The target is a DUF4440 domain-containing protein from Actinomycetes: MSDVDCGVKSELDELMKVFLGAFTNTGGRAPDVDAVRKVFIPEGMIIKNLGGEPVVHDLDSFIEPRRRILTDGTLTDFSEWEVAERTEIFGSIAHRFSEYRKSGRHGGVWFEGEGRKTTQFVRTPAGWRMSSMAWDDLPAPTGDGPGRAQPPAASSAPSGTS

The starting binder is a 94-residue minibinder: MKKLTYEEQFLAFADKVAEIAAEVVAEENEEDEDGDEVTAMLYDYKKDGQYRIRINYYINGILKELSVMVITFDNPPEDPAEDLRRIIRAVRKQ

Predicted complex (target, then binder):
């Protein structure tokens, strides 16, 4: 990686850190969800695609529901973070593939998630910014150990006995 | 008399959680007559040195965001059935 690309990569790393950190409310801290606007172009697009119809957001429709649930007690002790990435820089544009994890309490119940994000970046006169992001969550956990997957027994009994 | 290993104890616990989840899912489907079907899939695994049970909830075959409950064997919930009911009901309100 050239010296110029190392500087750009560090800038893109920081944009991702700011984006993922915007939703942190661990320890009762207030989230900084408006930081999303600082790292995106105003016309930014964020897409959730978890296996049904894709949900396409502009920045307002992405941020405001998250502000609500992260501050009204619905979603507490939330954090998310990147665990692996691959970033390619092509002059004044770039893209990033990320593996990420998240955790928190939803309605008081501990949850964890993991998935993948794709992020597009553009260089502007004000610096590098995100232009779009999409994400998908993995249905099965990654890890070691027994690794059994099973449906609940009552829903899959072919003979109808229990 | 030979004791169960910690992993064997965990697998027995995971089987019990699966039975509880089956009962809760059946109850939730009976209470919701709007045609939205809840289904679940359980995974037992080890991550970061801890045995865990992950429970994915699907509404009409679609995994819902923030619906994946995780139980650690080192600190299991006191009432797994109630926790399962809470997260299903929270997810349905989305």
């Amino acid at each position: 990686m050239s010296d110029v690309d190392c500087g750009v990569k560090s800038e893109l790393d920081e944009l991702m850190k700011v984006f993922l950190g915007a939703f942190t409310n661990t320890g009762g801290r207030a989230p900084d969800v408006d930081a999303v606007r600082k790292v995106f172009i105003p016309e930014g697009m964020i897409i959730k695609n978890l296996g049904g119809e894709p949900v396409v957001h502009d920045l307002d429709s992405f941020i405001e529901p998250r502000r609500r649930i992260l501050t009204d007690g619905t979603l507490t002790d939330f954090s998310e973070w990147e665990v692996a990435e691959r970033t390619e820089i092509f002059g004044s544009i770039a893209h990033r593939f990320s593996e990420y994890r998240k955790s928190g309490r939803h309605g008081g119940v501990w949850f964890e998630g993991e998935g993948r994000k794709t992020t597009q970046f553009v260089r502007t006169p004000a610096g590098w910014r995100m232009s779009s992001m999409a994400w998908d969550d993995l249905p099965a956990p990654t890890g070691d150990g027994p690794g059994r997957a099973q449906p609940p027994a009552a829903s899959s009994a072919p003979s109808g006995t229990s | 008399m030979k004791k169960l290993t910690y992993e064997e104890q965990f697998l027995a616990f995971a089987d019990k959680v699966a039975e509880i989840a089956a009962e809760v899912v059946a109850e939730e489907n009976e209470e919701d007559e709007d045609g939205d079907e809840v289904t679940a899939m359980l995974y037992d695994y080890k991550k970061d040195g801890q045995y865990r049970i992950r429970i994915n909830y699907y509404i009409n075959g679609i995994l819902k965001e923030l619906s994946v409950m995780v139980i650690t064997f080192d600190n299991p919930p006191e009432d797994p059935a109630e926790d399962l009911r809470r997260i299903i009901r929270a997810v349905r309100k989305q």

The binder grips the target in two main places. Its first strand runs alongside a proline- and glycine-rich stretch of the target, roughly P139 to P152. Its third strand pairs with the target strand carrying W110 and E112, while its second helix rests on the target's V109 and H106.

Every structure and outcome here is a computational prediction, with no experiment to confirm it. Each mutant is built on and compared with the template, meaning the best design up to that point.

## Mutant 1: L66F

The binder's L66 sits in the loop before the third strand. It touches the target's H106 and F111, and its backbone hydrogen bonds to H106.

L66F greatly improves predicted binding. Phenylalanine keeps those contacts and also reaches the target's I69, L75 and F78. The larger ring probably fills a hydrophobic pocket that leucine only partly occupies. This mutant becomes the template.

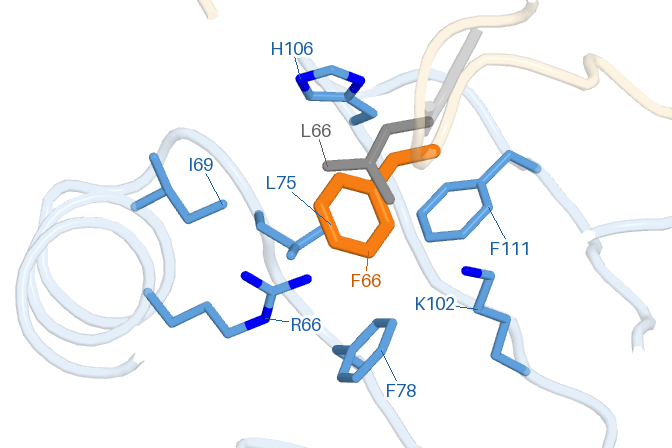
L66F near the target's I69, L75, F78, H106 and F111, with the old side chain in gray, the new one in orange and target residues in blue. The close-ups each come from a single predicted structure, whose polar contacts are dashed; only those that persist from model to model count as bonds in the text.

## Mutant 2: M41E+D44A

Both positions are on the binder's first strand. M41 lies against the target's Q150 and P151, while D44 meets R148 through a salt bridge and a backbone hydrogen bond.

The predicted affinity comes out far behind the template's, and the complex can no longer be modelled with confidence. Losing the salt bridge could be responsible, as could putting a charge beside a proline, but the pair cannot be separated.

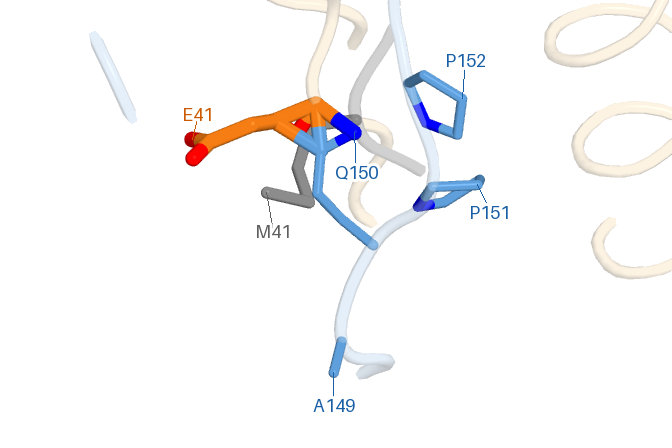
M41E beside the target's A149, Q150, P151 and P152.

## Mutant 3: Y43W+D83T

Y43, on the binder's first strand, rests on the target's A140, P141 and A149. D83, in the second helix, touches the target's V109.

Together the mutations leave a weaker predicted binder. W43 adds P139 to the tyrosine's contacts and T83 still touches V109, while the binder's R54 loses its salt bridge to the target's E114. The bulkier ring may disturb its neighbors, or threonine may suit the helix poorly.

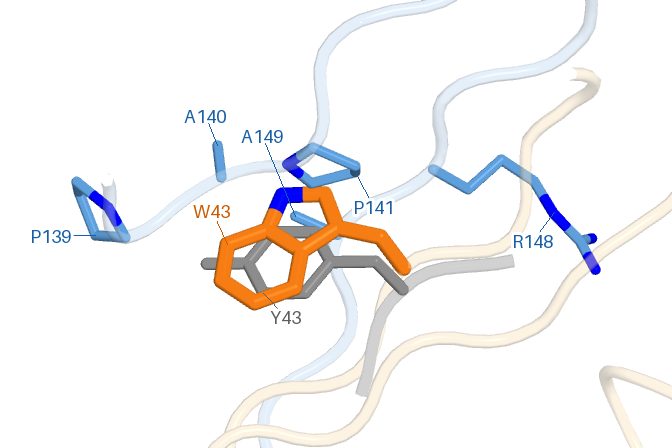
Y43W with the target's P139, A140, P141, R148 and A149.

## Mutant 4: R54Q

R54, on the binder's second strand, forms a salt bridge with the target's E114, hydrogen bonds to the backbone of L138 and leans on P141.

Modelled binding improves with R54Q. Glutamine gives up the salt bridge, stays against P141 and hydrogen bonds to the backbone of P139. A shorter, neutral side chain may fit better along this loop, especially as the binder's K47 already offers E114 a positive partner. The template now carries L66F+R54Q.

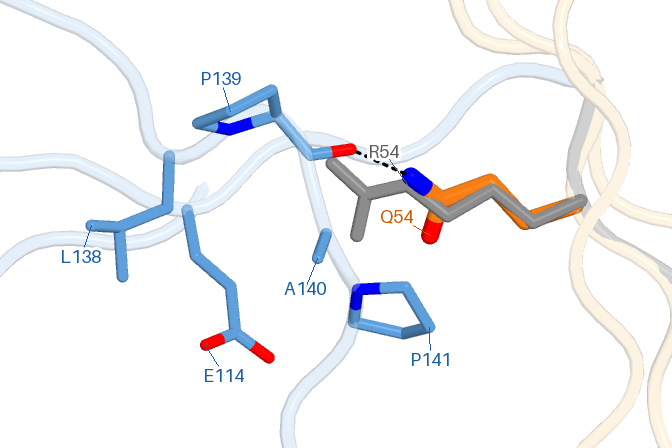
R54Q among the target's E114, L138, P139 and P141.

## Mutant 5: D44A+F66Y

The binder's D44 holds the target's R148 by a salt bridge and hydrogen bonds to the backbone at G147 and R148. F66 occupies the pocket around the target's I69, L75, F78 and F111.

The computed affinity falls far behind, with no trustworthy pose to inspect. This is the second such result with D44A, which casts suspicion on it. However, burying a tyrosine hydroxyl in a greasy pocket could also be costly.

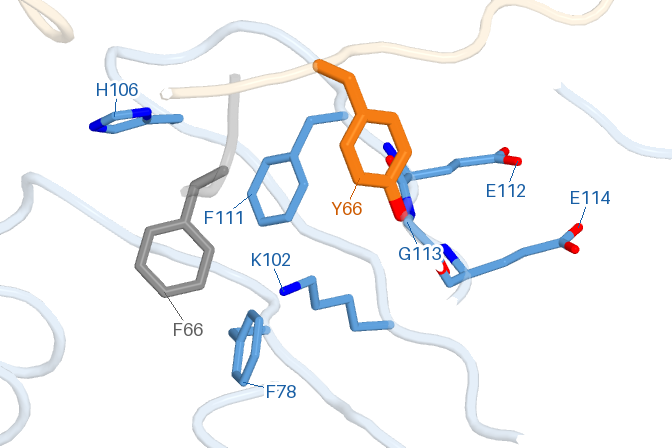
F66Y laid onto the earlier design's pose, near the target's F78, K102, H106 and F111.

## Mutant 6: K47Y+A90K

K47, on the binder's first strand, pairs with the target's E114 but also sits close to the positively charged R101. A90, in the second helix, touches the target's H106.

This pair makes for a weaker binder in the prediction. Y47 hydrogen bonds to R101 and contacts G143, and K90 reaches G107 as well as H106. The binder's D48 gains a backbone hydrogen bond to the target's D144, while D44 loses some of its bonds to the target's backbone. One possible reading is that the gains do not repay removing the remaining salt bridge to E114, though A90K may contribute.

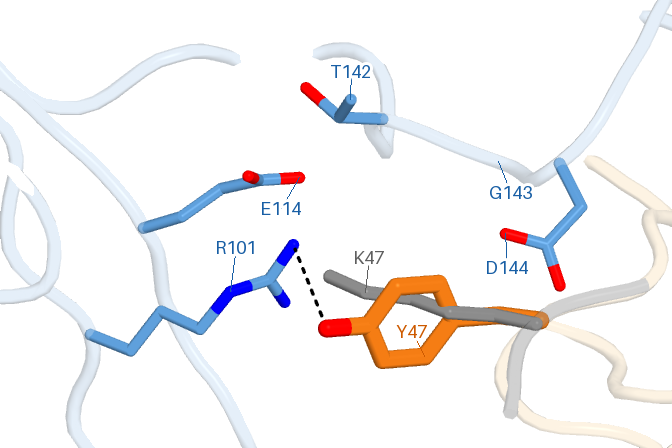
K47Y near the target's R101, E114, G143 and D144.

## Mutant 7: Y45F

The binder's Y45 lies on the first strand, against the target's P141.

Predicted binding is comparable to the template's. Phenylalanine keeps the proline contact, suggesting that the hydroxyl is dispensable. The neighboring D44 loses hydrogen bonds to the target's backbone, as in mutant 6, at no evident cost. The template keeps its tyrosine.

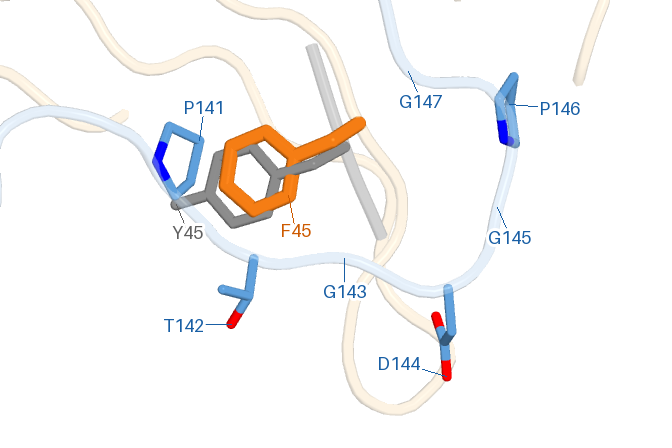
Y45F beside the target's loop from P141 to G147.

## Mutant 8: R86G

R86, in the binder's second helix, lies against the target's V109.

The predicted affinity of R86G comes out behind. Glycine makes no lasting contact with the target. Arginine's long stem probably helps cover the valine, and glycine also tends to destabilize a helix.

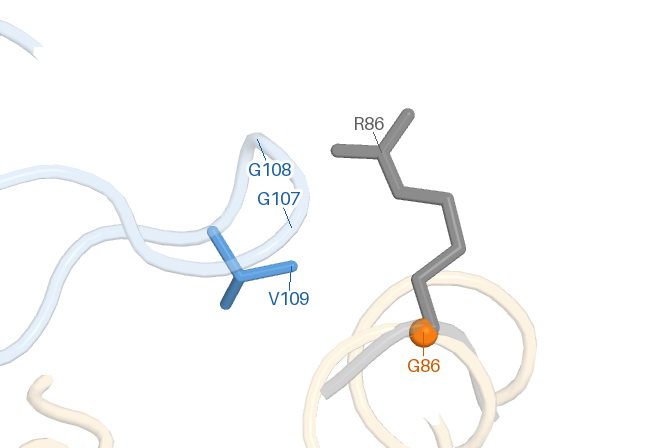
R86G opposite the target's G107, G108 and V109.

## Mutant 9: F10Y+F66L

F10, in the binder's first helix, touches the target's P146. F66 sits in the hydrophobic pocket, and this mutation returns it to leucine.

The result is a much weaker predicted binder. Y10 has no consistent target contact, and L66 no longer reaches I69, L75 or F78. Given mutant 1, the emptier pocket is a likely cause, although F10Y may add to the loss.

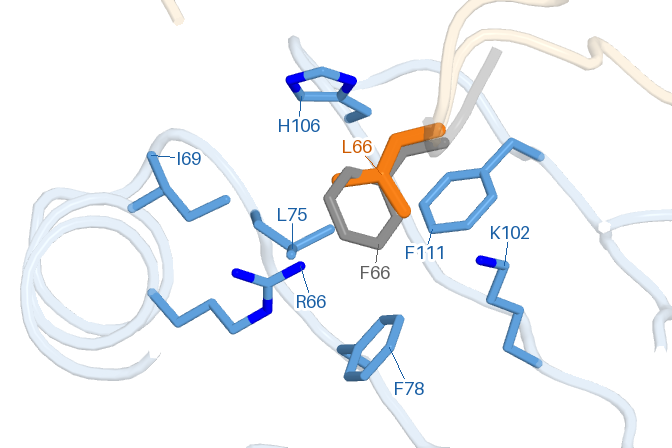
F66L with the target's I69, L75, F78, H106 and F111.

## Mutant 10: E19Q

E19 is in the binder's first helix and makes no sustained contact with the target.

Modelled binding is essentially unchanged. Glutamine also stays clear of the target, so the charge here seems to matter little. The mutation is not kept.

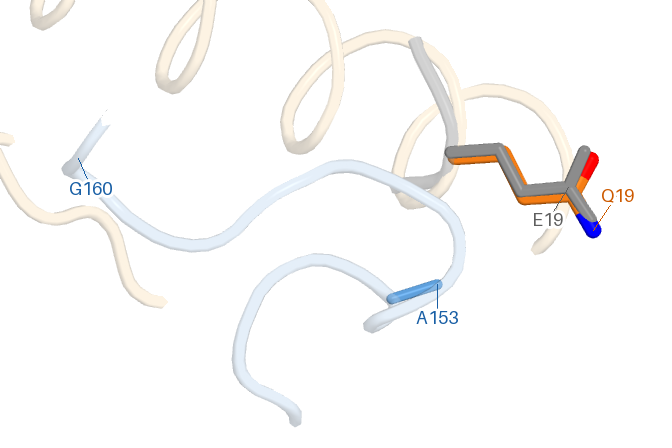
E19Q with the target's A153 and G160.

## Mutant 11: D83I

This mutation puts a hydrophobic side chain at the binder's D83, which touches the target's V109.

The computed affinity comes out far behind. I83 still touches V109, so the local contacts do not explain the drop. Farther away, the binder's A21 and A22 lose their hold on the target's P152 and A153, while T39 picks up P152. Isoleucine and the threonine of mutant 3 both remove a charge and branch close to the backbone, and either feature might unsettle the helix.

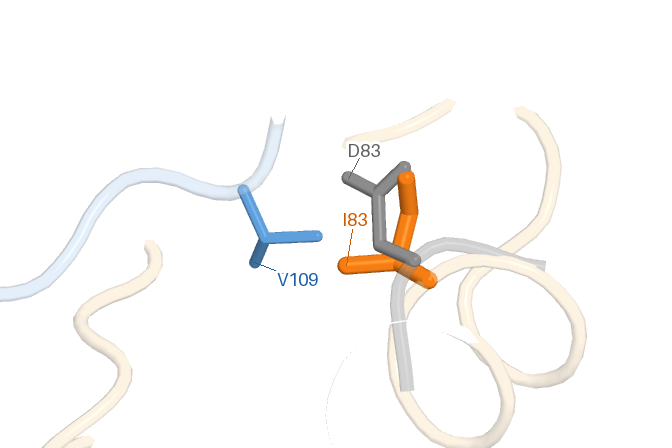
D83I next to the target's V109.

## Mutant 12: Y45S

Serine replaces the binder's Y45, whose ring rests on the target's P141.

Y45S leaves a far weaker binder in the model. Serine loses the proline and the binder shifts position, with F66 picking up the target's L50 and D137 and the first helix leaving P152 and A153. Since phenylalanine is tolerated here, the ring appears to be what holds this part of the interface in place.

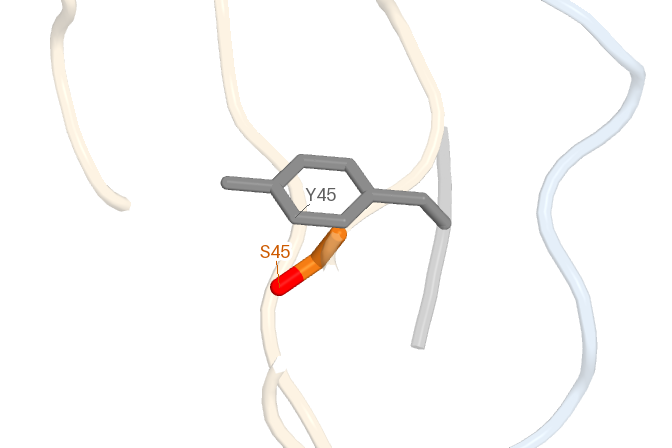
Y45S with the old binder laid onto the new pose, where no target residue is close enough to be drawn.

## Mutant 13: Y45W+F66Y

Both of these binder rings grow: Y45 on the target's P141, and F66 in the pocket lined by I69, L75, F78 and F111.

Predicted binding is sharply reduced. W45 fails to keep the proline contact, and Y66 is out of the pocket, hydrogen bonding to the target's D137 instead. Tryptophan may be too large, and the hydroxyl may favor a polar partner over burial. Neither mutation is tested alone, so their shares are uncertain.

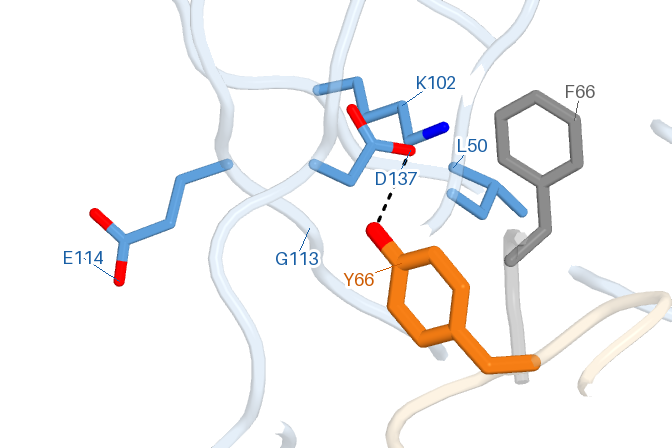
F66Y with the old binder laid onto the new pose, near the target's L50, K102, E114 and D137.

## Mutant 14: M41V+I87F

M41, on the binder's first strand, lies against the target's Q150 and P151. I87, in the second helix, touches the target's V109.

The predicted affinity comes out ahead of the template's. V41 only grazes Q150 to P152, whereas F87 reaches H106 and F111 as well as V109. The binder's L63 also gains contact with the target's P139. Broader packing by F87 is an appealing explanation, but valine's preference for strands could help too. Both mutations join the template.

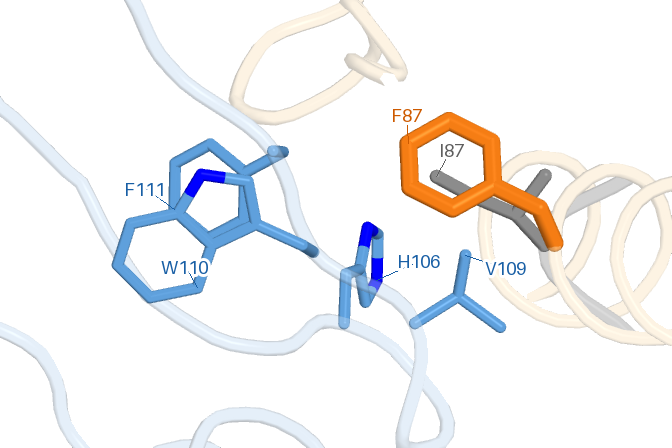
I87F against the target's H106, V109, W110 and F111.

## Mutant 15: A26K

A26, in the binder's first helix, has no regular partner on the target.

A26K leaves an about equally good predicted binder. The lysine finds no partner either, which fits a position outside the interface. The template stays as it is.

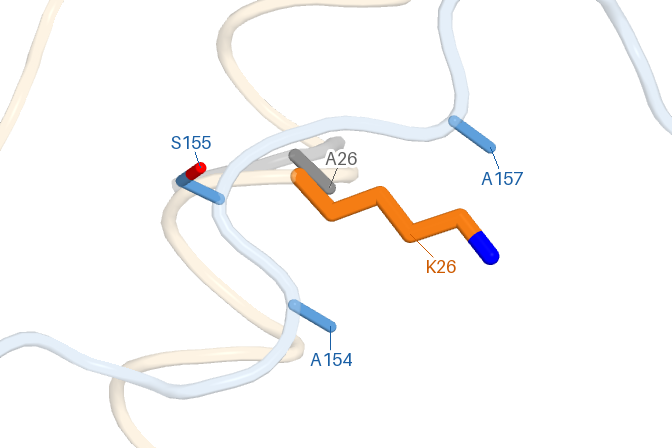
A26K near the target's A154, S155 and A157.

## Mutant 16: F87W+Q94N

The binder's F87 covers the target's H106, V109 and F111. Q94, the binder's last residue, just brushes H106.

Modelled binding is much reduced. N94 gains a hydrogen bond to H106, but W87 retains only V109. Tryptophan may be too bulky to sit where phenylalanine does, though an effect of Q94N cannot be excluded.

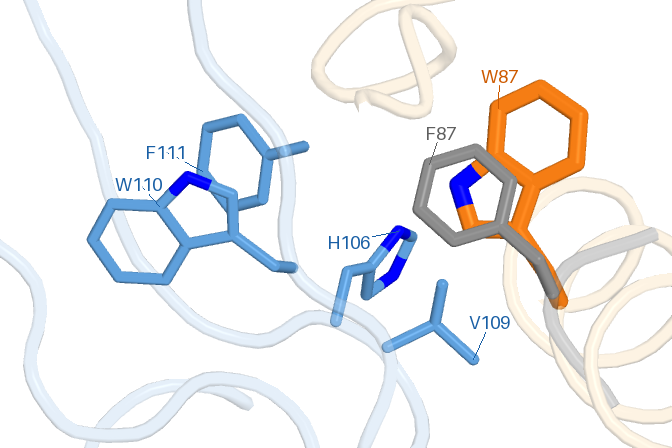
F87W beside the target's H106, V109, W110 and F111.

## What the target wants

The best design is mutant 14, which carries M41V+R54Q+L66F+I87F and is predicted to bind far better than the starting binder: MKKLTYEEQFLAFADKVAEIAAEVVAEENEEDEDGDEVTAVLYDYKKDGQYRIQINYYINGILKEFSVMVITFDNPPEDPAEDLRRFIRAVRKQ

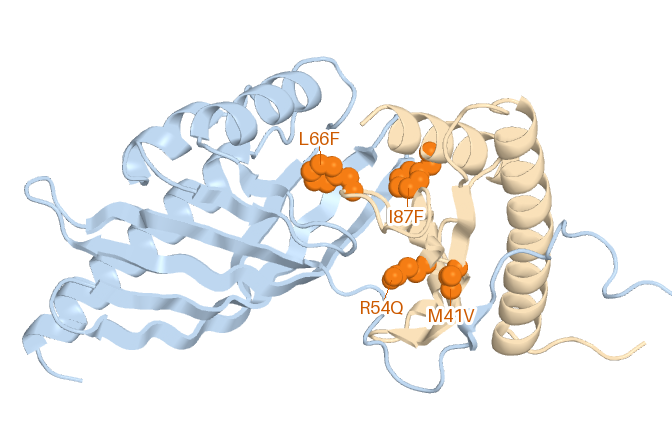
The final complex, with the target in pale blue, the binder in pale orange and side chains that differ from the start as orange spheres.

The predictions favor well-fitted aromatic rings on a frame of paired strands. The clearest case is phenylalanine at binder position 66, in the pocket formed by the target's I69, L75, F78, H106 and F111. Position 45 needs tyrosine or phenylalanine against the target's P141. Phenylalanine at 87 covers the target's H106, V109 and F111, although its predicted benefit is seen only together with V41.

Among the binder's polar residues, the predictions prefer glutamine to arginine at 54, beside the target's P139, and favor keeping D83 and R86 against V109. More tentatively, they support D44 paired with the target's R148 and K47 with E114. Binder positions 19 and 26 tolerate the changes tried.

They argue against stripping the side chain at 45 or 86, returning to leucine at 66, or putting isoleucine at 83. Bigger is not reliably better either: tryptophan at 43, 45 or 87 and tyrosine at 66 appear only in mutants with weaker predicted binding, though always alongside a second mutation.